Engineer: The target is endoribonuclease YbeY from an unclassified Hydrogenobaculum: MNKINLKTYKKLEIPKELKYLLKKRANHTLKFFGFKNSMLDIYITDDEEIKHLNSTYRQKDKPTDVLSFNINENIGNIYYLGEIVISYDTALKQAIEYGVSLEQELTRLLVHGIVHLIGYDHETSLEDEKTFFEKQESALAMFN

The starting minibinder is: GIDFKSDNERAYFEILEALLIQLLTRAASGDPGEKPVDPEAILAIIRRLLIIINKDPNVEISFDNEGDPNGDDQ

Predicted complex (target, then binder):
Amino acid sequence: MNKINLKTYKKLEIPKELKYLLKKRANHTLKFFGFKNSMLDIYITDDEEIKHLNSTYRQKDKPTDVLSFNINENIGNIYYLGEIVISYDTALKQAIEYGVSLEQELTRLLVHGIVHLIGYDHETSLEDEKTFFEKQESALAMFN
Amino acid sequence: GIDFKSDNERAYFEILEALLIQLLTRAASGDPGEKPVDPEAILAIIRRLLIIINKDPNVEISFDNEGDPNGDDQ
């Protein structure tokens, strides 16, 4: 059984049904990629905090919608993948811009972060970019 | 000891604590046959432990079965 630990910035007042859905979809995405005894942390926060995390721990000072922090360590039977940080504020803006629901956009960002955590990269070459987005789209197809 | 909000929080903390000890032990050994330890991983785990120890009032942690419309809390 995969373990999904969802941290949220309390000020955001995210509906409990949405939090439950995101944990469920994270688990389904991990299972799609063959993970069955892993741990994943998700942190949903605001633009200010994700910008701070990006500048401090990624050594970049750019706005971003999702960050992935790999751990990639075994402890007992559990494989700890790492943490995905999502900006709720940016997800709201992008949902409006793209004409999709907030739920759909949060799911897209979550899957995007998971594909990074499992080792794919879209910034290294055109071939890697194609593979990354193929993996992302295959996983997202489960949540149509 | 630490006063945990739930059994799930205690279990999460214990996993993180065990991993921290494992990583620190591996780093201290200096054995070239061991997987190198990323210092950022150690720092990331410490930050997660501190959220729980300090009872950070701005962060809520929700675990697998919590918030299930059909599930019981606990």

Analyst: All structures and binding outcomes here are predicted, and none is measured.

Engineer: Binder A18 touches target I75, L23 touches target E73, and R47 hydrogen-bonds to target Y57. Evaluate A18M/L23E/R47M: better binder, worse binder, or equivalent?

Analyst: A far worse binder, by prediction. M18 still meets target I75, but M47 has no steady partner, E23 puts a negative charge beside target E73, and binder K35 loses its salt bridge to that glutamate. Repulsion is a plausible cause, though no change is isolated.

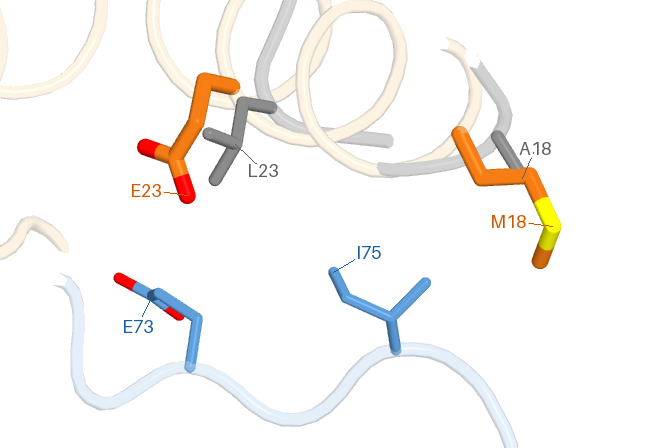
L23E and A18M near target E73 and I75, with old side chains gray, new ones orange and target residues blue. These views use one predicted model apiece and draw its polar contacts as dashes; the description keeps to bonds found in a majority of the models.

Engineer: Binder L19 rests against target E73, I75 and Y80, E40 grazes target Y57, and F63 lies against target N5. Is L19I/E40D/F63E likely to strengthen binding?

Analyst: No, it is predicted to weaken it greatly. I19 and D40 keep similar contacts, while E63 loses target N5. Replacing an aromatic ring with a charge on the binder's strand may be the main cost.

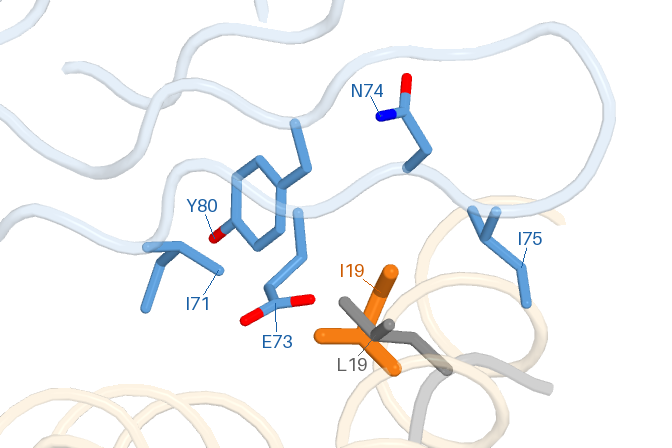
L19I beside target E73, I75 and Y80.

Engineer: Binder A44 only brushes target I71, and D64 hydrogen-bonds to the backbone of target I4. With the same change at L19, is L19I/A44I/D64Y harmful or helpful?

Analyst: Helpful, the predictions say, and it becomes the baseline. I19 keeps its neighbours and I44 reaches target F69. Y64 retains the backbone pairing and lies against target I4, Y20, K23, K24 and N27. The larger side chains probably bury more surface, but the credit cannot be divided.

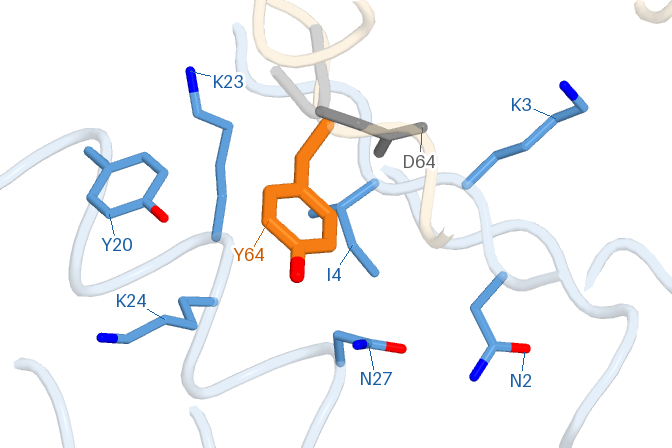
D64Y among target I4, Y20, K23, K24 and N27.

Engineer: Binder Q22 hydrogen-bonds to target E73 and N74, L23 touches target E73, and N58 pairs with the backbone of target K10. Is Q22A/L23A/N58S better, worse, or equivalent?

Analyst: Worse, as modelled. S58 keeps the pairing and meets target Y9, but the alanines make almost no contact, and binder K35 lets go of target N72 and E73. A looser hold on that stretch may explain it.

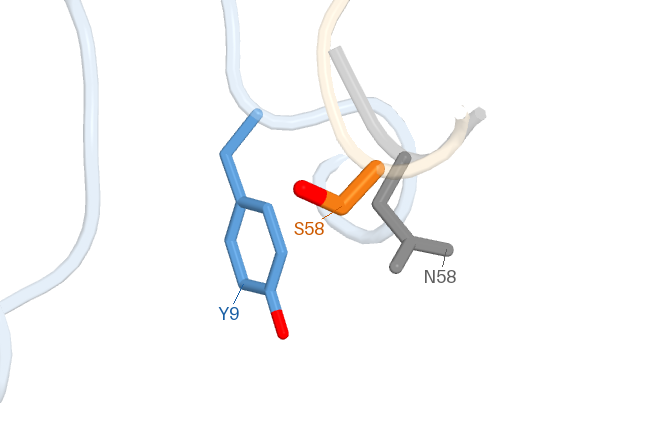
N58S next to target Y9.

Engineer: Binder E40 now touches target Y57 and F69 and forms a salt bridge with target R58. Is E40W likely to strengthen binding?

Analyst: No, it is predicted to be neutral. Tryptophan meets the same aromatic residues without the salt bridge, so extra bulk seems to bring no net gain.

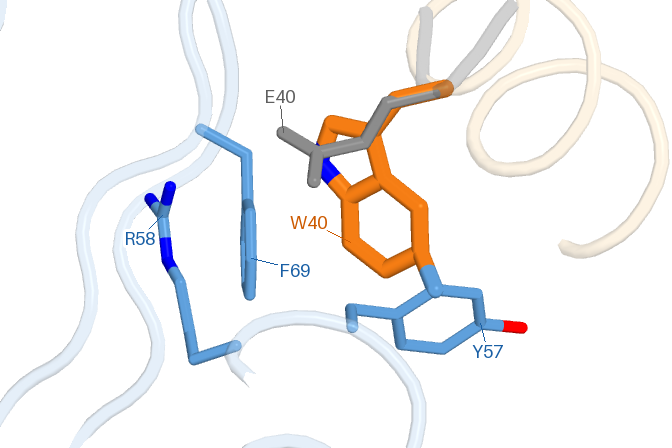
E40W near target Y57, R58 and F69.

Engineer: Binder N58 pairs with the backbone of target K10. Is N58D harmful or helpful?

Analyst: Neither, by prediction. D58 keeps that bond, which presumably depends little on the side chain.

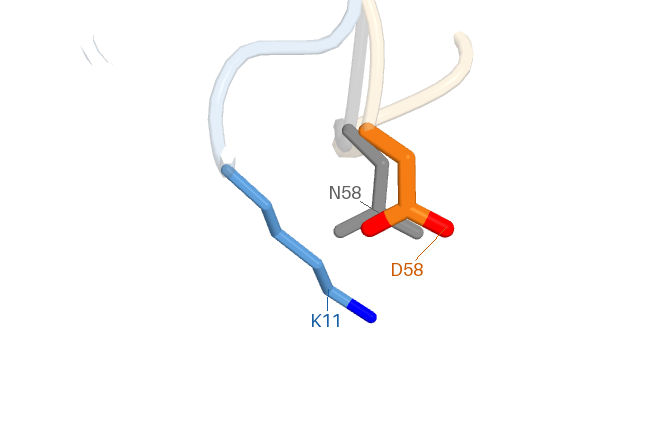
N58D beside target K11.

Engineer: Binder L23 touches target E73, and I45 touches target I71 and Y80. Binder E66 meets target M1, N2 and N27 and bridges to target K31. How does L23A/I45L/E66D compare?

Analyst: Equivalent, as computed. L45 keeps its partners, and D66 keeps the salt bridge and hydrogen-bonds to target N27. Binder A23 and K35 lose their contacts, perhaps offset by binder V37 meeting target I71 and E73.

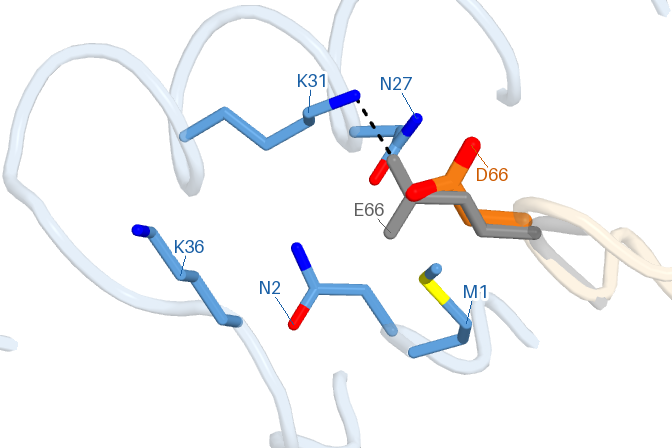
E66D among target M1, N2, N27 and K31.

Engineer: Binder Y64 lies against target I4, Y20, K23, K24 and N27. Should Y64F strengthen binding?

Analyst: No, the expected effect is neutral. F64 keeps all those neighbours except target K24, suggesting that the ring matters more than the hydroxyl.

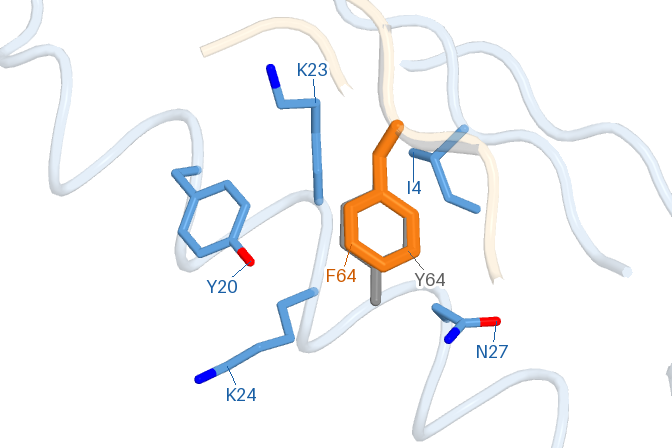
Y64F with target I4, Y20, K23, K24 and N27.

Engineer: Binder R48 forms salt bridges with target D41 and E83 and sits close to target K7. Is R48N harmful or helpful?

Analyst: Helpful, by prediction, and it joins the baseline. N48 hydrogen-bonds to target K7 and E83, and binder R47 gains contact with target L53. This patch carries both charges, so a neutral amide probably suits it by bonding to either kind without repelling the lysine. That apparently outweighs the lost salt bridges.

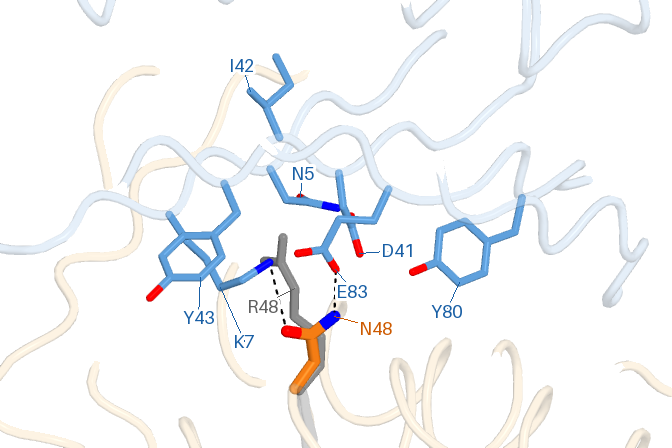
R48N near target K7, D41 and E83.

Engineer: In this baseline, binder E40 touches only target Y57. Evaluate E40L: better, worse, or equivalent?

Analyst: Equivalent in the predictions. Leucine contacts target F69 as well as Y57, but the added hydrophobic contact seems to count for little.

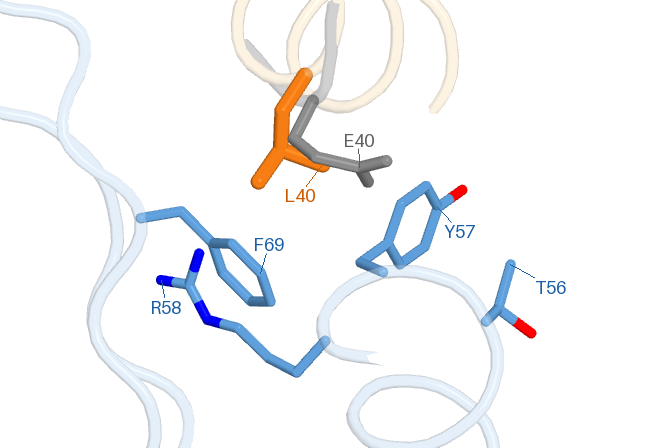
E40L beside target Y57, R58 and F69.

Engineer: Binder I19 meets target E73, I75 and Y80, Q22 bonds to target E73 and N74, and E40 touches target Y57. Is I19L/Q22K/E40Q likely to strengthen binding?

Analyst: No, it is modelled as neutral. L19 keeps the same neighbours, K22 retains only the bond to the backbone of target N74, and Q40 adds one to the backbone of target Y57. Leucine and isoleucine look interchangeable at binder position 19.

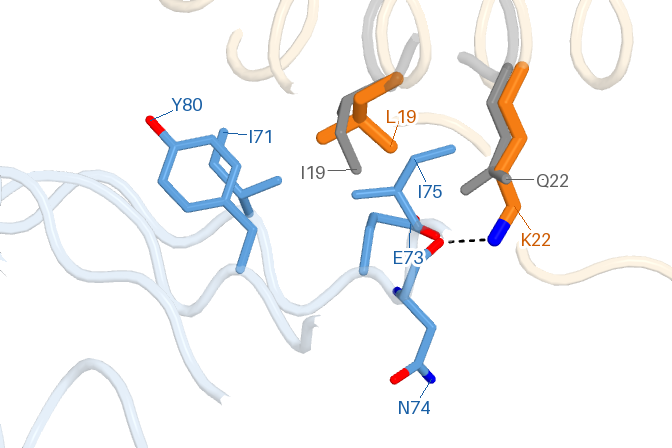
I19L and Q22K near target E73, N74, I75 and Y80.

Engineer: Binder E66 pairs with the backbone of target N2, touches target M1 and N27, and bridges to target K31. Is E66H harmful or helpful?

Analyst: Neither, as predicted. H66 merely grazes target M1, and binder N65 loses its bond to target K3. The contacts do not explain why such losses are tolerated.

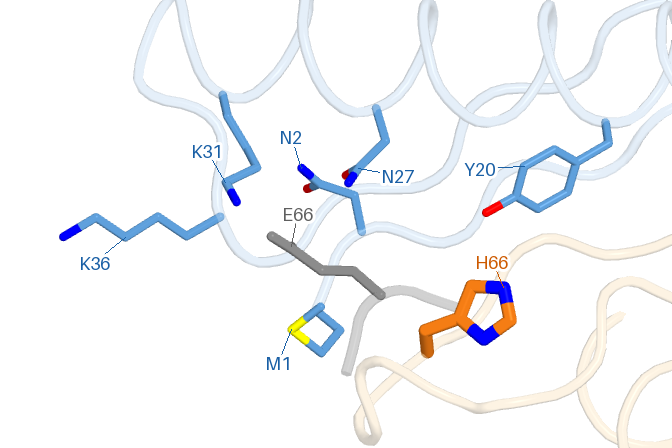
E66H with target M1, N2, N27 and K31.

Engineer: Binder A18 touches target I75. Does A18K give a better, worse, or equivalent binder?

Analyst: An equivalent one, by prediction. K18 still touches that isoleucine, plausibly through the hydrocarbon part of its side chain.

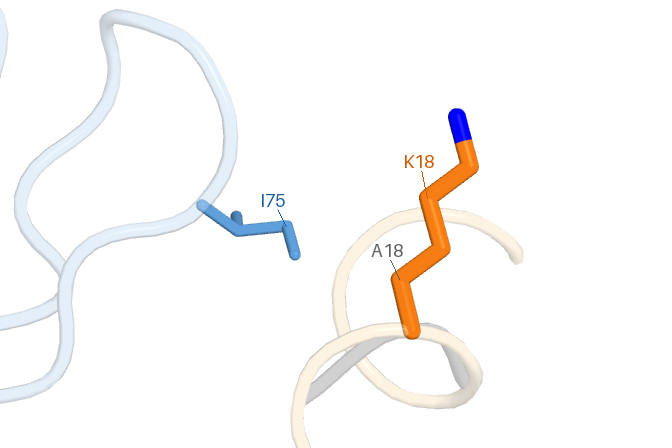
A18K next to target I75.

Engineer: Binder I19 rests against target E73, I75 and Y80, Q22 bonds to target E73 and N74, and F63 meets target N5. Is I19V/Q22I/F63L likely to strengthen binding?

Analyst: No, it is expected to weaken it. L63 keeps its contact, but the shorter V19 misses target E73, and the I22 side chain cannot hydrogen-bond. Binder N48 also loses its bond to target K7. As in the variant containing Q22A, losing the polar group at position 22 is a possible cause.

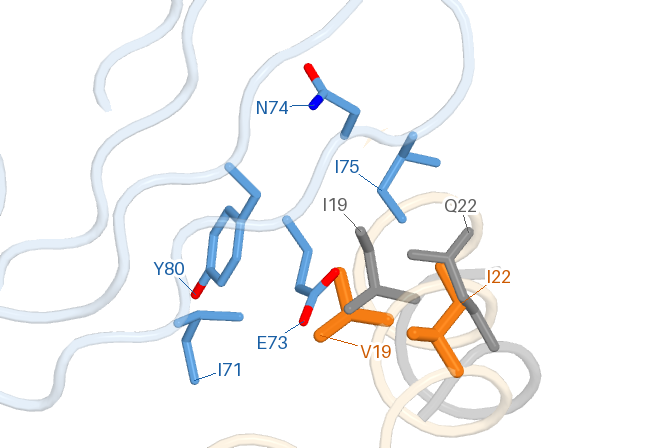
I19V and Q22I beside target E73, N74, I75 and Y80.

Engineer: Binder K35 bonds to target N72 and E73, E60 pairs with target T8 and forms a salt bridge with target K19, and I61 touches target K7. Is K35Q/E60L/I61V harmful or helpful?

Analyst: Harmful, according to the predictions. Q35 has no steady partner, and L60 keeps the backbone pairing but trades its salt bridge for contact with target K10. V61 still meets target K7, while binder I15, I51 and F63 lose contacts. Lost charge pairs and looser packing may both contribute.

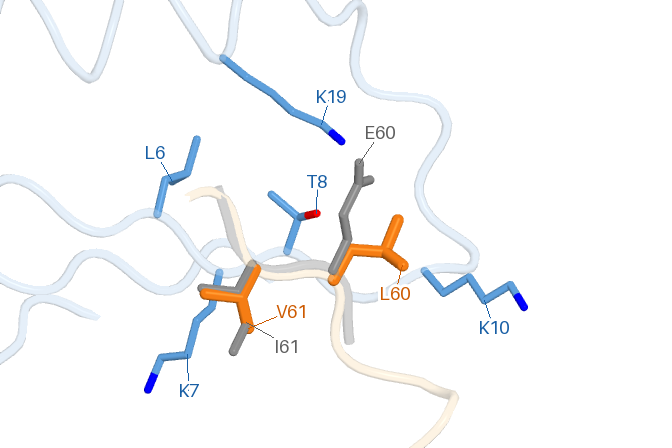
E60L and I61V near target K7, T8, K10 and K19.

Engineer: Binder Y64 still lies against target I4, Y20, K23, K24 and N27. With N48 in the baseline, is Y64F better, worse, or equivalent?

Analyst: Equivalent again, as computed. Only the contact with target K24 goes, so the hydroxyl seems dispensable here too.

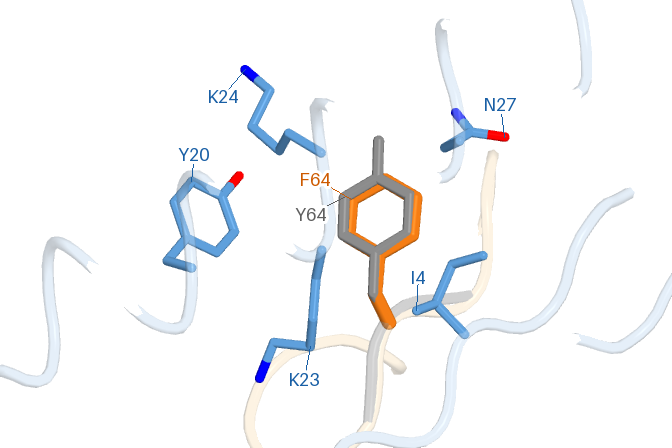
Y64F among target I4, Y20, K23, K24 and N27.

Engineer: Binder S62 pairs with the backbone of target L6 and hydrogen-bonds to target K23. Should S62D strengthen binding?

Analyst: No, the prediction is neutral. D62 keeps the pairing and still touches target K23, but exchanges that hydrogen bond for a salt bridge with target K19, probably an even trade.

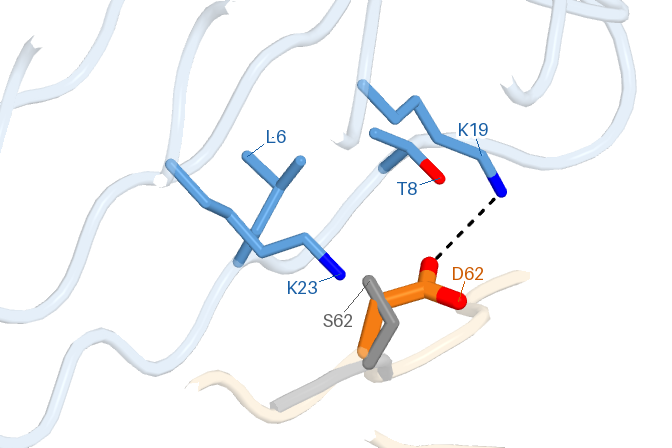
S62D beside target L6, K19 and K23.

Engineer: Binder F63 rests against target N5. Is F63Y harmful or helpful?

Analyst: Neither, as modelled. Y63 keeps that contact, and its hydroxyl appears to find no target partner.

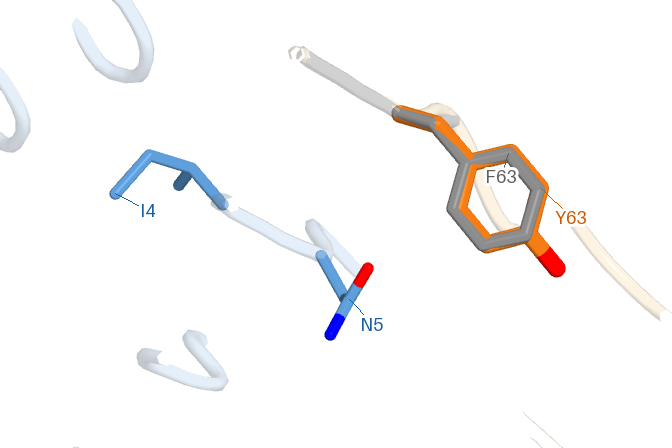
F63Y next to target I4 and N5.

Engineer: Binder L16 touches target Y80, N48 bonds to target K7 and E83, and E60 engages target T8 and K19. Evaluate L16Q/N48R/E60D: better, worse, or equivalent?

Analyst: Far worse, by prediction. D60 keeps its interactions, but Q16 only skims target M39, D41 and Y80. R48 bridges to target E83 and bonds to target Y80, yet returns a positive charge beside target K7. Undoing R48N probably hurts, and losing leucine's hydrophobic contact may add to it.

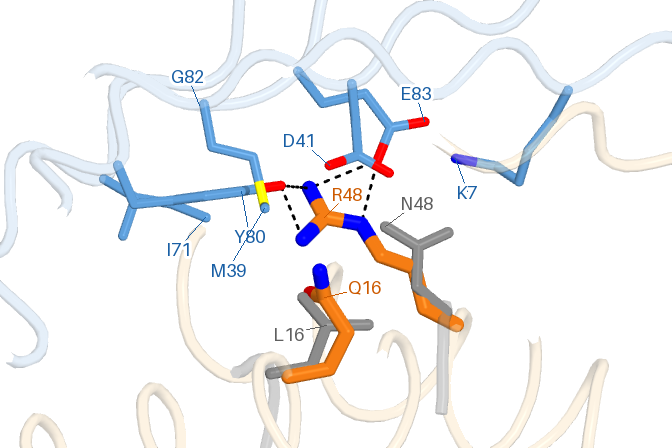
N48R and L16Q near target K7, M39, D41, Y80 and E83.

Engineer: Which design comes out best overall?

Analyst: The baseline carrying L19I/A44I/R48N/D64Y, predicted to be a far better binder than the start: GIDFKSDNERAYFEILEAILIQLLTRAASGDPGEKPVDPEAILIIIRNLLIIINKDPNVEISFYNEGDPNGDDQ

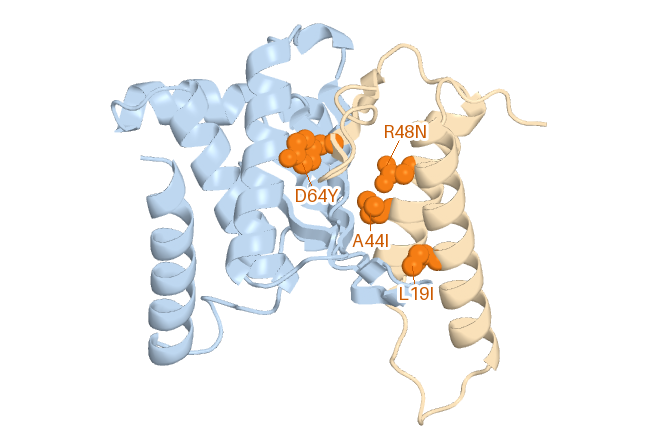
The final complex, with the target pale blue, the binder pale orange and side chains that differ from the start as orange spheres.

Engineer: What does this target want from a binder?

Analyst: The predictions favor a binder strand whose positions 60, 62 and 64 pair with the backbone of target T8, L6 and I4. An aromatic ring at 64, tyrosine or phenylalanine, covers the target helix from Y20 to N27. They also lean toward a ring at 63 against target N5 and an acid at 60 facing target K19.

On the binder's helices, the clearest preference is neutral asparagine over arginine at 48, between target K7 and E83. Combined changes suggest hydrophobic side chains at 16 and 19 against target Y80, isoleucine at 44 against target F69, and a hydrogen-bond donor at 22 for the backbone of target N74. Binder positions 18, 40, 58 and 66 tolerate the single changes tried.

The predictions argue against arginine at binder position 48 and, less certainly because those changes come in groups, against an acid at 23 or 63, a polar residue at 16, or a nonpolar one at 22 or 60.